The surface covered here is a patch of strand on a Bradyrhizobium glutaredoxin family protein, bordered by helix and loops. It mixes hydrophobic side chains with polar and charged ones, and the binder is a nanobody.

Target sequence: MYASTSSMFRTRPHVGDIVVYGSRWCGITMMVRRHLDRAGVPYHFVDWEAYPEARSQLEWLAGGRIASPTVTIGGQVLVQPSLRELDWALTRAGYR

Starting nanobody: EVQLVESGGGLVQAGGSLRLSCVASGITLSELLNAWYRQPPGNERDWVATIVLSVTFYADSVKGRFTVSRDNAKNTLYLQMNSLEPEDTATYYCWDEGNRIWGQGTLVTVSS

Residues are numbered sequentially along each chain, without an antibody numbering scheme. Every structure and every gain or loss in binding below is computed, and none has been checked by experiment. Each candidate makes two substitutions in the current lead, initially the starting nanobody, so neither can be judged alone.

Q: Do V55P and E97H affect how the nanobody binds?

A: They seem to: predicted binding weakens. In the starting design, V55 in CDR2 rests against the target's Y51, and E97 in CDR3 sits near the target's D17, a like charge. This candidate cannot be placed reliably, so there are no new contacts to explain the loss.

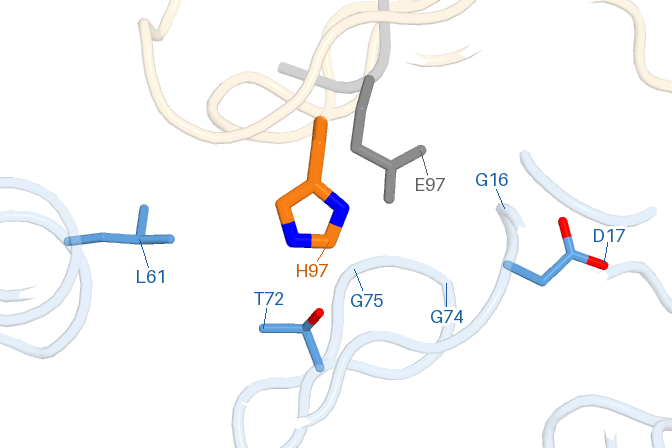
E97H near target D17, G74 and G75, with the old side chain gray, the new one orange and target residues blue. The close-ups each come from a single predicted structure, whose polar contacts are dashed; a bond that most other predictions lack is treated as absent in the text.

Q: Where do L53V and E97G belong: stronger binder, weaker binder or no change?

A: Stronger binder, by a large predicted margin. V53 in CDR2 keeps leucine's contacts with target A54 and Q57, while glycine removes the negative charge beside target D17. The pose shifts, and D17 gains a salt bridge with the nanobody's R100 and a contact with its L33. Relief of charge repulsion plausibly contributes. This becomes the current lead.

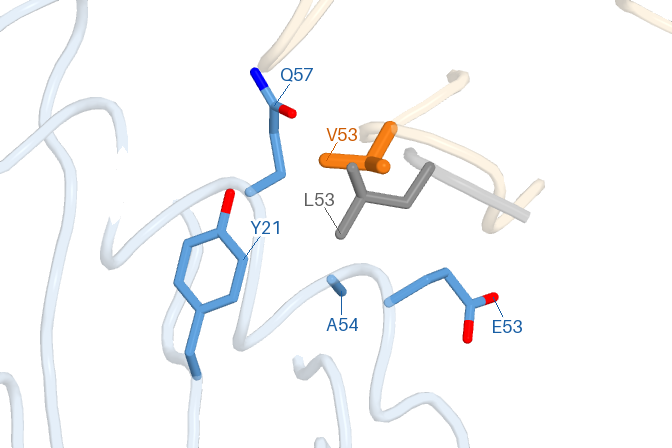
L53V beside target A54 and Q57.

Q: Should V53L and G97N go into the affinity-maturation round?

A: No; they are predicted to undermine binding. The restored leucine still meets target A54 and Q57, and asparagine only grazes target D17 and G74. The nanobody shifts, losing hydrogen bonds from its E31 to target Q57 and from its Y37 to the target's G16 backbone. Size may matter here as well as charge.

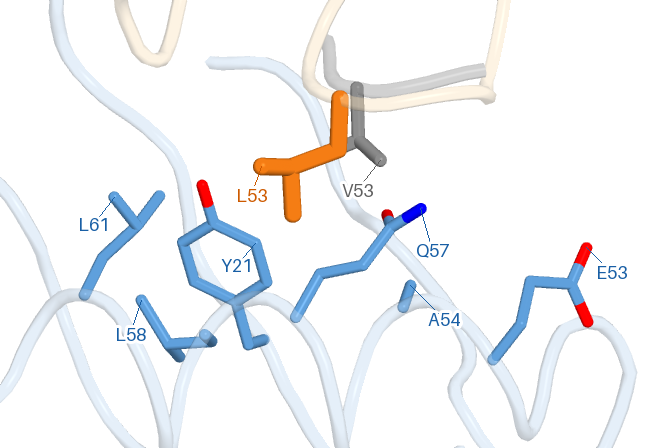
V53L beside target A54, Q57 and L58.

Q: Do F57H and W95L make a difference?

A: They seem to: predicted binding drops sharply. The lead sets F57 in CDR2 against target H44, and W95 in CDR3 against target V15. Both large aromatics shrink, which may cost buried surface, but no dependable pose emerges to show it.

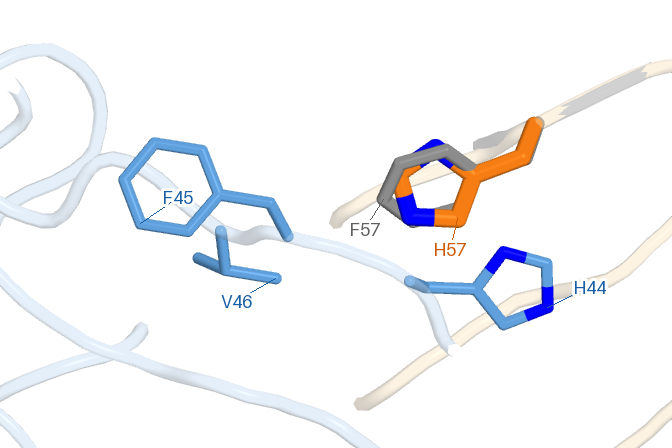
F57H, laid onto the earlier design's pose, near target H44, F45 and V46.

Q: Are E31L and V52A a gain, a loss or neither?

A: A large predicted gain. In CDR1, E31's hydrogen bond to target Q57 gives way to a hydrophobic contact between leucine and target L61. In CDR2, V52 lay against target V19, Y21 and V46, whereas alanine just brushes the first two.

The pose shifts: the nanobody's L32 reaches target G75 and V77, and its S54 hydrogen-bonds to target Q57. The smaller residue may let CDR1 settle onto the hydrophobic patch. This is the new lead, carrying L53V and E97G with it.

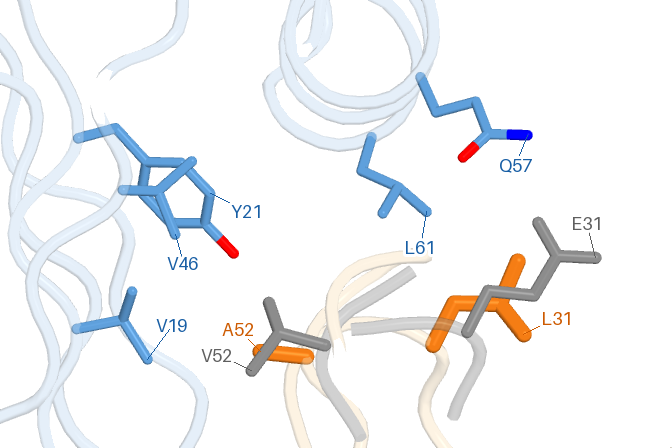
V52A and E31L with target V19, Y21, Q57 and L61.

Q: Should G97K and G98L be carried forward?

A: No; they are expected to hurt binding badly. Both CDR3 glycines skim the target's G74 and G75, and the candidate has no trustworthy pose. Long side chains may not fit there, or the loop may need glycine's flexibility.

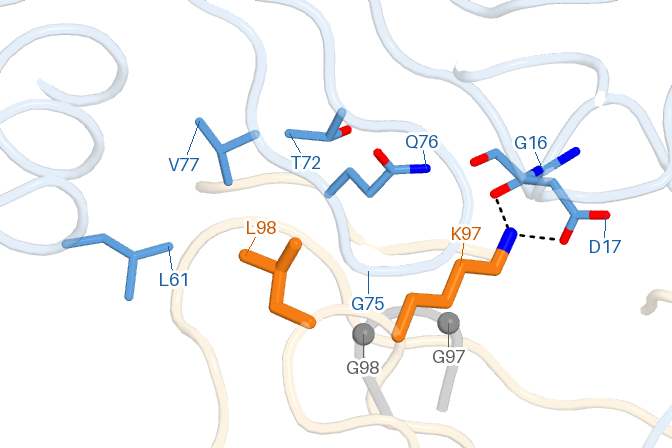
G97K and G98L near target D17, T72 and G75.

Q: Does binding change with G97E and R100Y?

A: It seems to: the prediction is weaker. Glutamate hydrogen-bonds to the backbone of target G74 and G75, but restores the like charge beside target D17. Tyrosine keeps arginine's contact with target G74 and trades a hydrogen bond to the target's A93 backbone for one to target R10. The new bonds apparently fail to cover the costs.

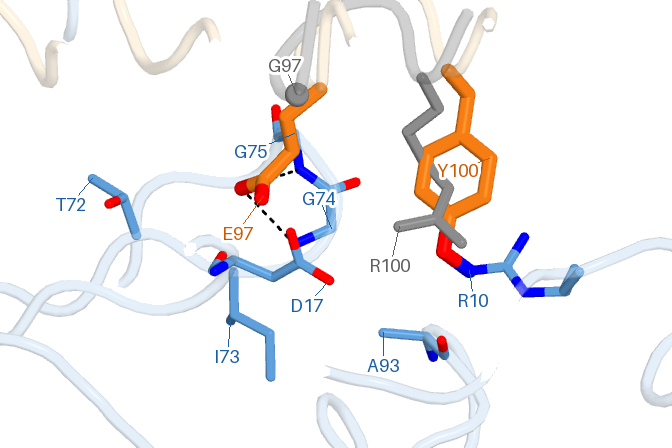
G97E and R100Y among target R10, D17, G74, G75 and A93.

Q: Which bin fits S54Q and V55A: stronger, weaker or unchanged?

A: Weaker, and by a wide predicted margin. Glutamine lies against target E53 and Q57 but lacks serine's hydrogen bond to the latter. Alanine keeps valine's contact with target V46 and loses target Y51. CDR2 thus gives up both a polar and a hydrophobic contact, a likely cause.

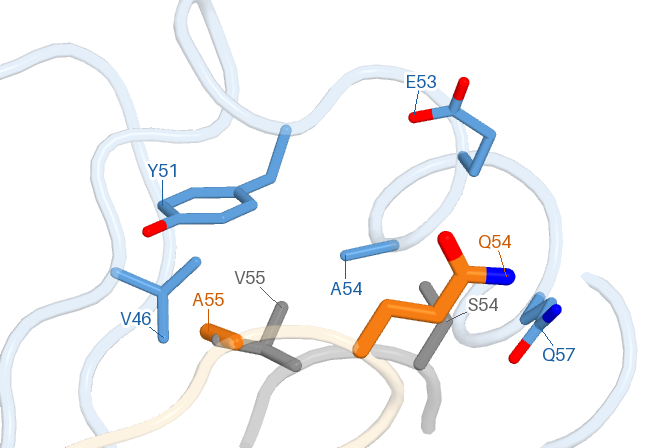
V55A and S54Q beside target V46, Y51, E53 and Q57.

Q: Do L33S and F57V belong in the next design?

A: No; modelled binding is much poorer. In the lead, L33 in CDR1 covers target G16 and D17, and F57 covers target H44 and V46. The smaller replacements offer less nonpolar surface, though without a credible pose that explanation is tentative.

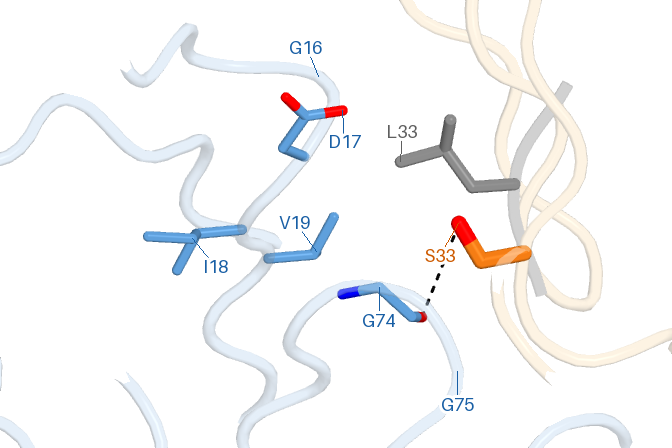
L33S near target G16, D17 and V19.

Q: Do S54D and R100K have an effect?

A: They seem to: computed binding weakens. Aspartate touches target A54, but loses the hydrogen bond to target Q57 and brings a negative charge near target E53. Lysine preserves arginine's charge yet makes no lasting contact, giving up target G74 and A93. Charge alone does not appear to do arginine's job.

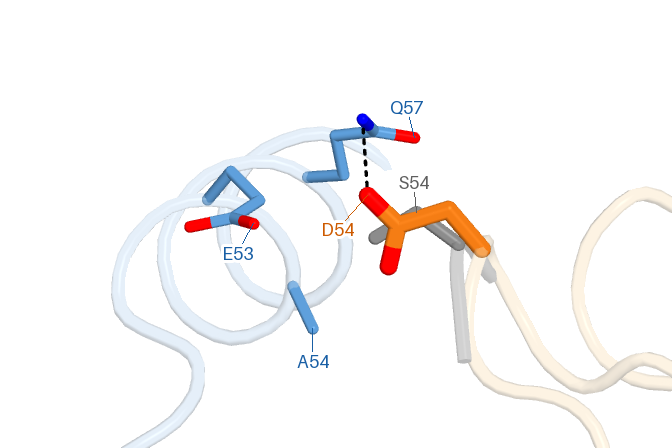
S54D beside target E53, A54 and Q57.

Q: Do T50G and F57W make a stronger binder, a weaker one or neither?

A: A much weaker one, as predicted. Glycine abandons T50's contact with target H44, while tryptophan meets target H44 and V46 as phenylalanine did. The pose shifts, separating the nanobody's L32 from target V77 and its V53 and S54 from target Q57. Those distant losses may be the real cost.

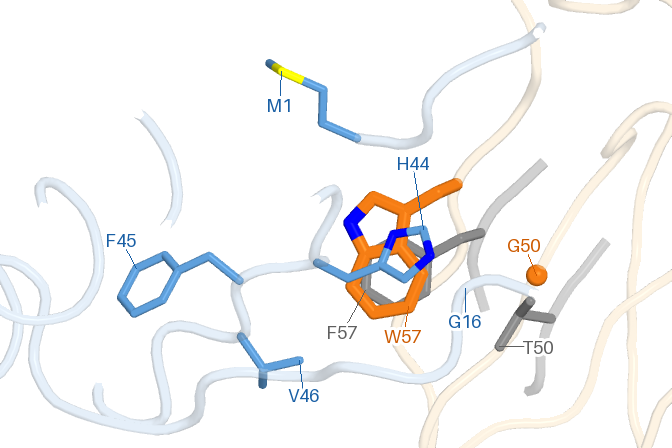
F57W and T50G beside target H44, F45 and V46.

Q: Should L32Y and F57I advance?

A: No; they are predicted to reduce binding. Tyrosine keeps leucine's contacts with target L61, G75 and V77, adding target L58 and hydrogen bonds to the target's L61 and A62 backbone. Isoleucine, however, loses target V46, and in the shifted pose the nanobody's W47 and T50 leave target H44. Gains at one end may be outweighed at the other.

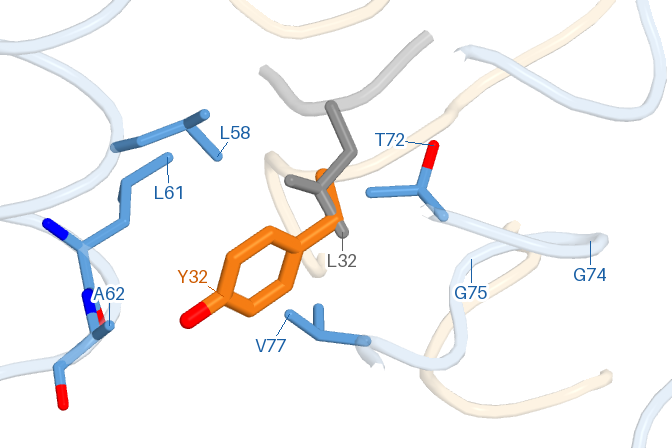
L32Y among target L58, L61, A62, G75 and V77.

Q: Do L32N and F57Q alter binding?

A: They seem to: predicted binding falls steeply. Asparagine loses target L61 and V77, retaining only a glancing touch on target G75. Glutamine loses target V46 and scarcely reaches target H44. The pose moves, and polar amides look like poor substitutes at these two hydrophobic contacts.

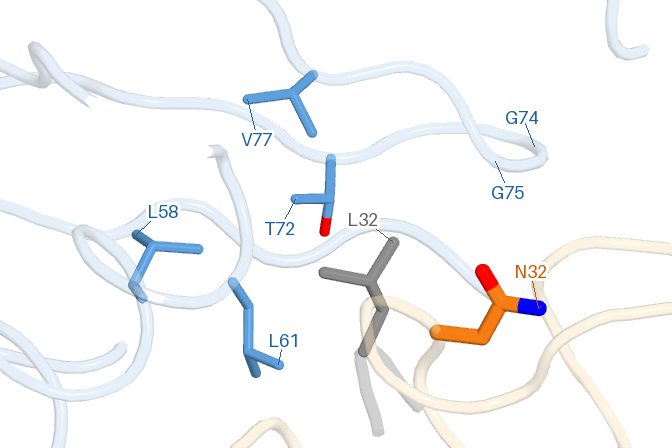
L32N near target L61, G75 and V77.

Q: How do L33P and A59F sort: better, worse or the same?

A: Far worse in predicted binding. Proline contacts target V19 instead of G16 and D17, while the nanobody's position 59 has no stable target contact before or after. Its L32 also loses target V77, and its S54 loses the hydrogen bond to target Q57. Proline's rigid backbone may disturb CDR1.

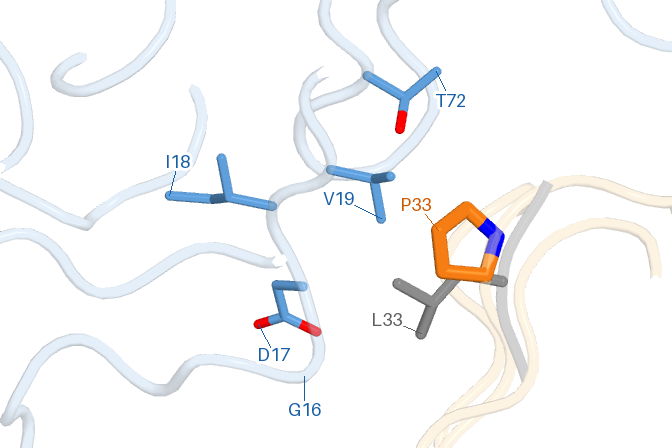
L33P near target G16, D17 and V19.

Q: Are L32I and V55F worth keeping?

A: No; they are expected to weaken binding greatly. Both keep their old partners, with isoleucine adding target T72 and phenylalanine adding target A54. But the nanobody shifts, and three CDR2 contacts go: T50 with target H44, S54 with target Q57, and F57 with target V46. A richer local fit seems to come at its neighbors' expense.

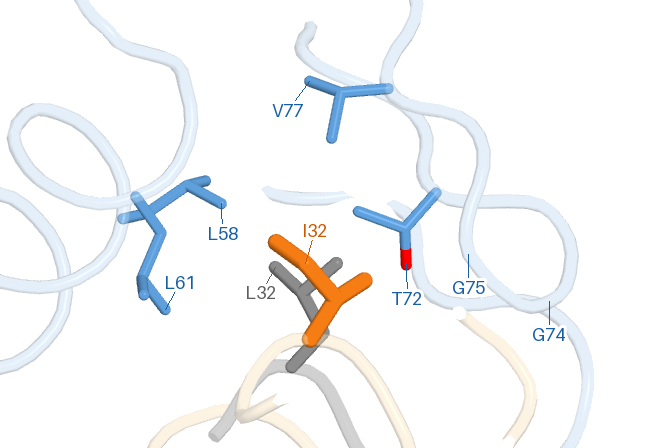
L32I among target L61, T72, G75 and V77.

Q: Is binding sensitive to L32K and A52G?

A: It seems so: the model shows a large loss. Lysine puts a charge where leucine met target L61 and V77, and glycine removes the methyl group that grazed target V19 and Y21. Burying a charge could be costly, but the pose is too uncertain to say.

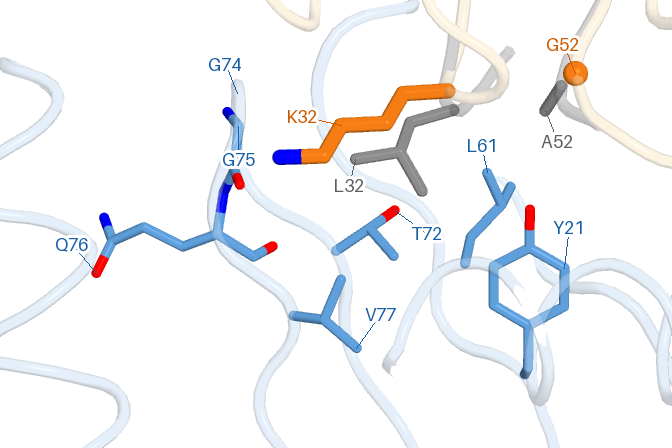
L32K and A52G, laid onto the earlier design's pose, near target Y21, L61 and V77.

Q: Stronger, weaker or unchanged with T50M and F57Y?

A: Much weaker, the prediction says. Methionine keeps target H44 and adds target V15. Tyrosine keeps target H44 and V46 and hydrogen-bonds to the target's F45 backbone. Although the nanobody's V55 loses target V46, the contacts do not explain so large a drop.

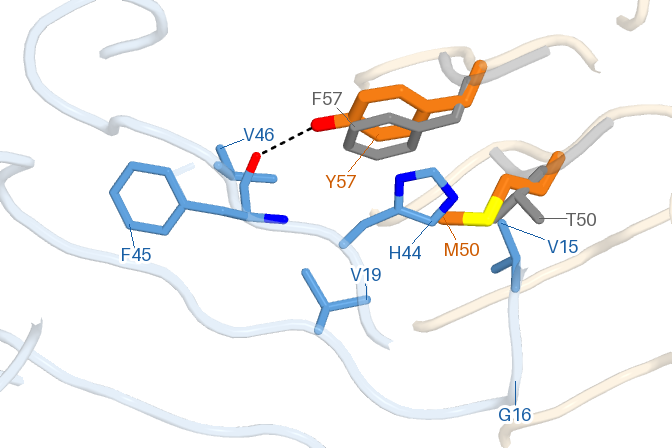
F57Y and T50M beside target V15, H44, F45 and V46.

The best design overall carries E31L, V52A, L53V and E97G. It is predicted to bind far better than the start, with a confidently modelled interface.

Final nanobody: EVQLVESGGGLVQAGGSLRLSCVASGITLSLLLNAWYRQPPGNERDWVATIAVSVTFYADSVKGRFTVSRDNAKNTLYLQMNSLEPEDTATYYCWDGGNRIWGQGTLVTVSS

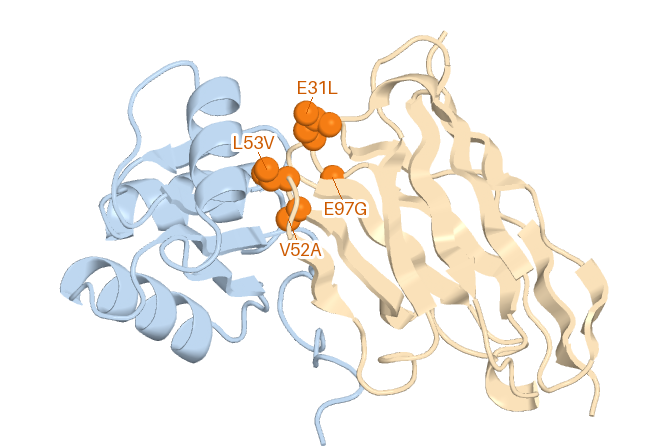
The final complex, with the target pale blue, the nanobody pale orange and side chains that differ from the start as orange spheres.

For this target, the predictions favor leucines at nanobody positions 31 and 32, covering target L61 and V77, and another at 33 over target G16 and D17. In CDR2 they favor compact residues: alanine at 52, valines at 53 and 55 against target A54 and Y51, and serine at 54 hydrogen-bonding to target Q57. The nanobody's W47, T50 and F57 gather around target H44, with its Y37 on the target's H14 and V15. CDR3 does best with W95 against target D17, glycines at 97 and 98, and R100 reaching the target's A93 backbone.

Since substitutions came in pairs, these preferences are inferences. The predictions argue against acidic side chains near target D17 or E53, against asparagine or lysine at nanobody position 32, and against extra bulk that gains a local contact while dislodging others. Every candidate that replaced the nanobody's F57 fared worse, even those that kept an aromatic ring.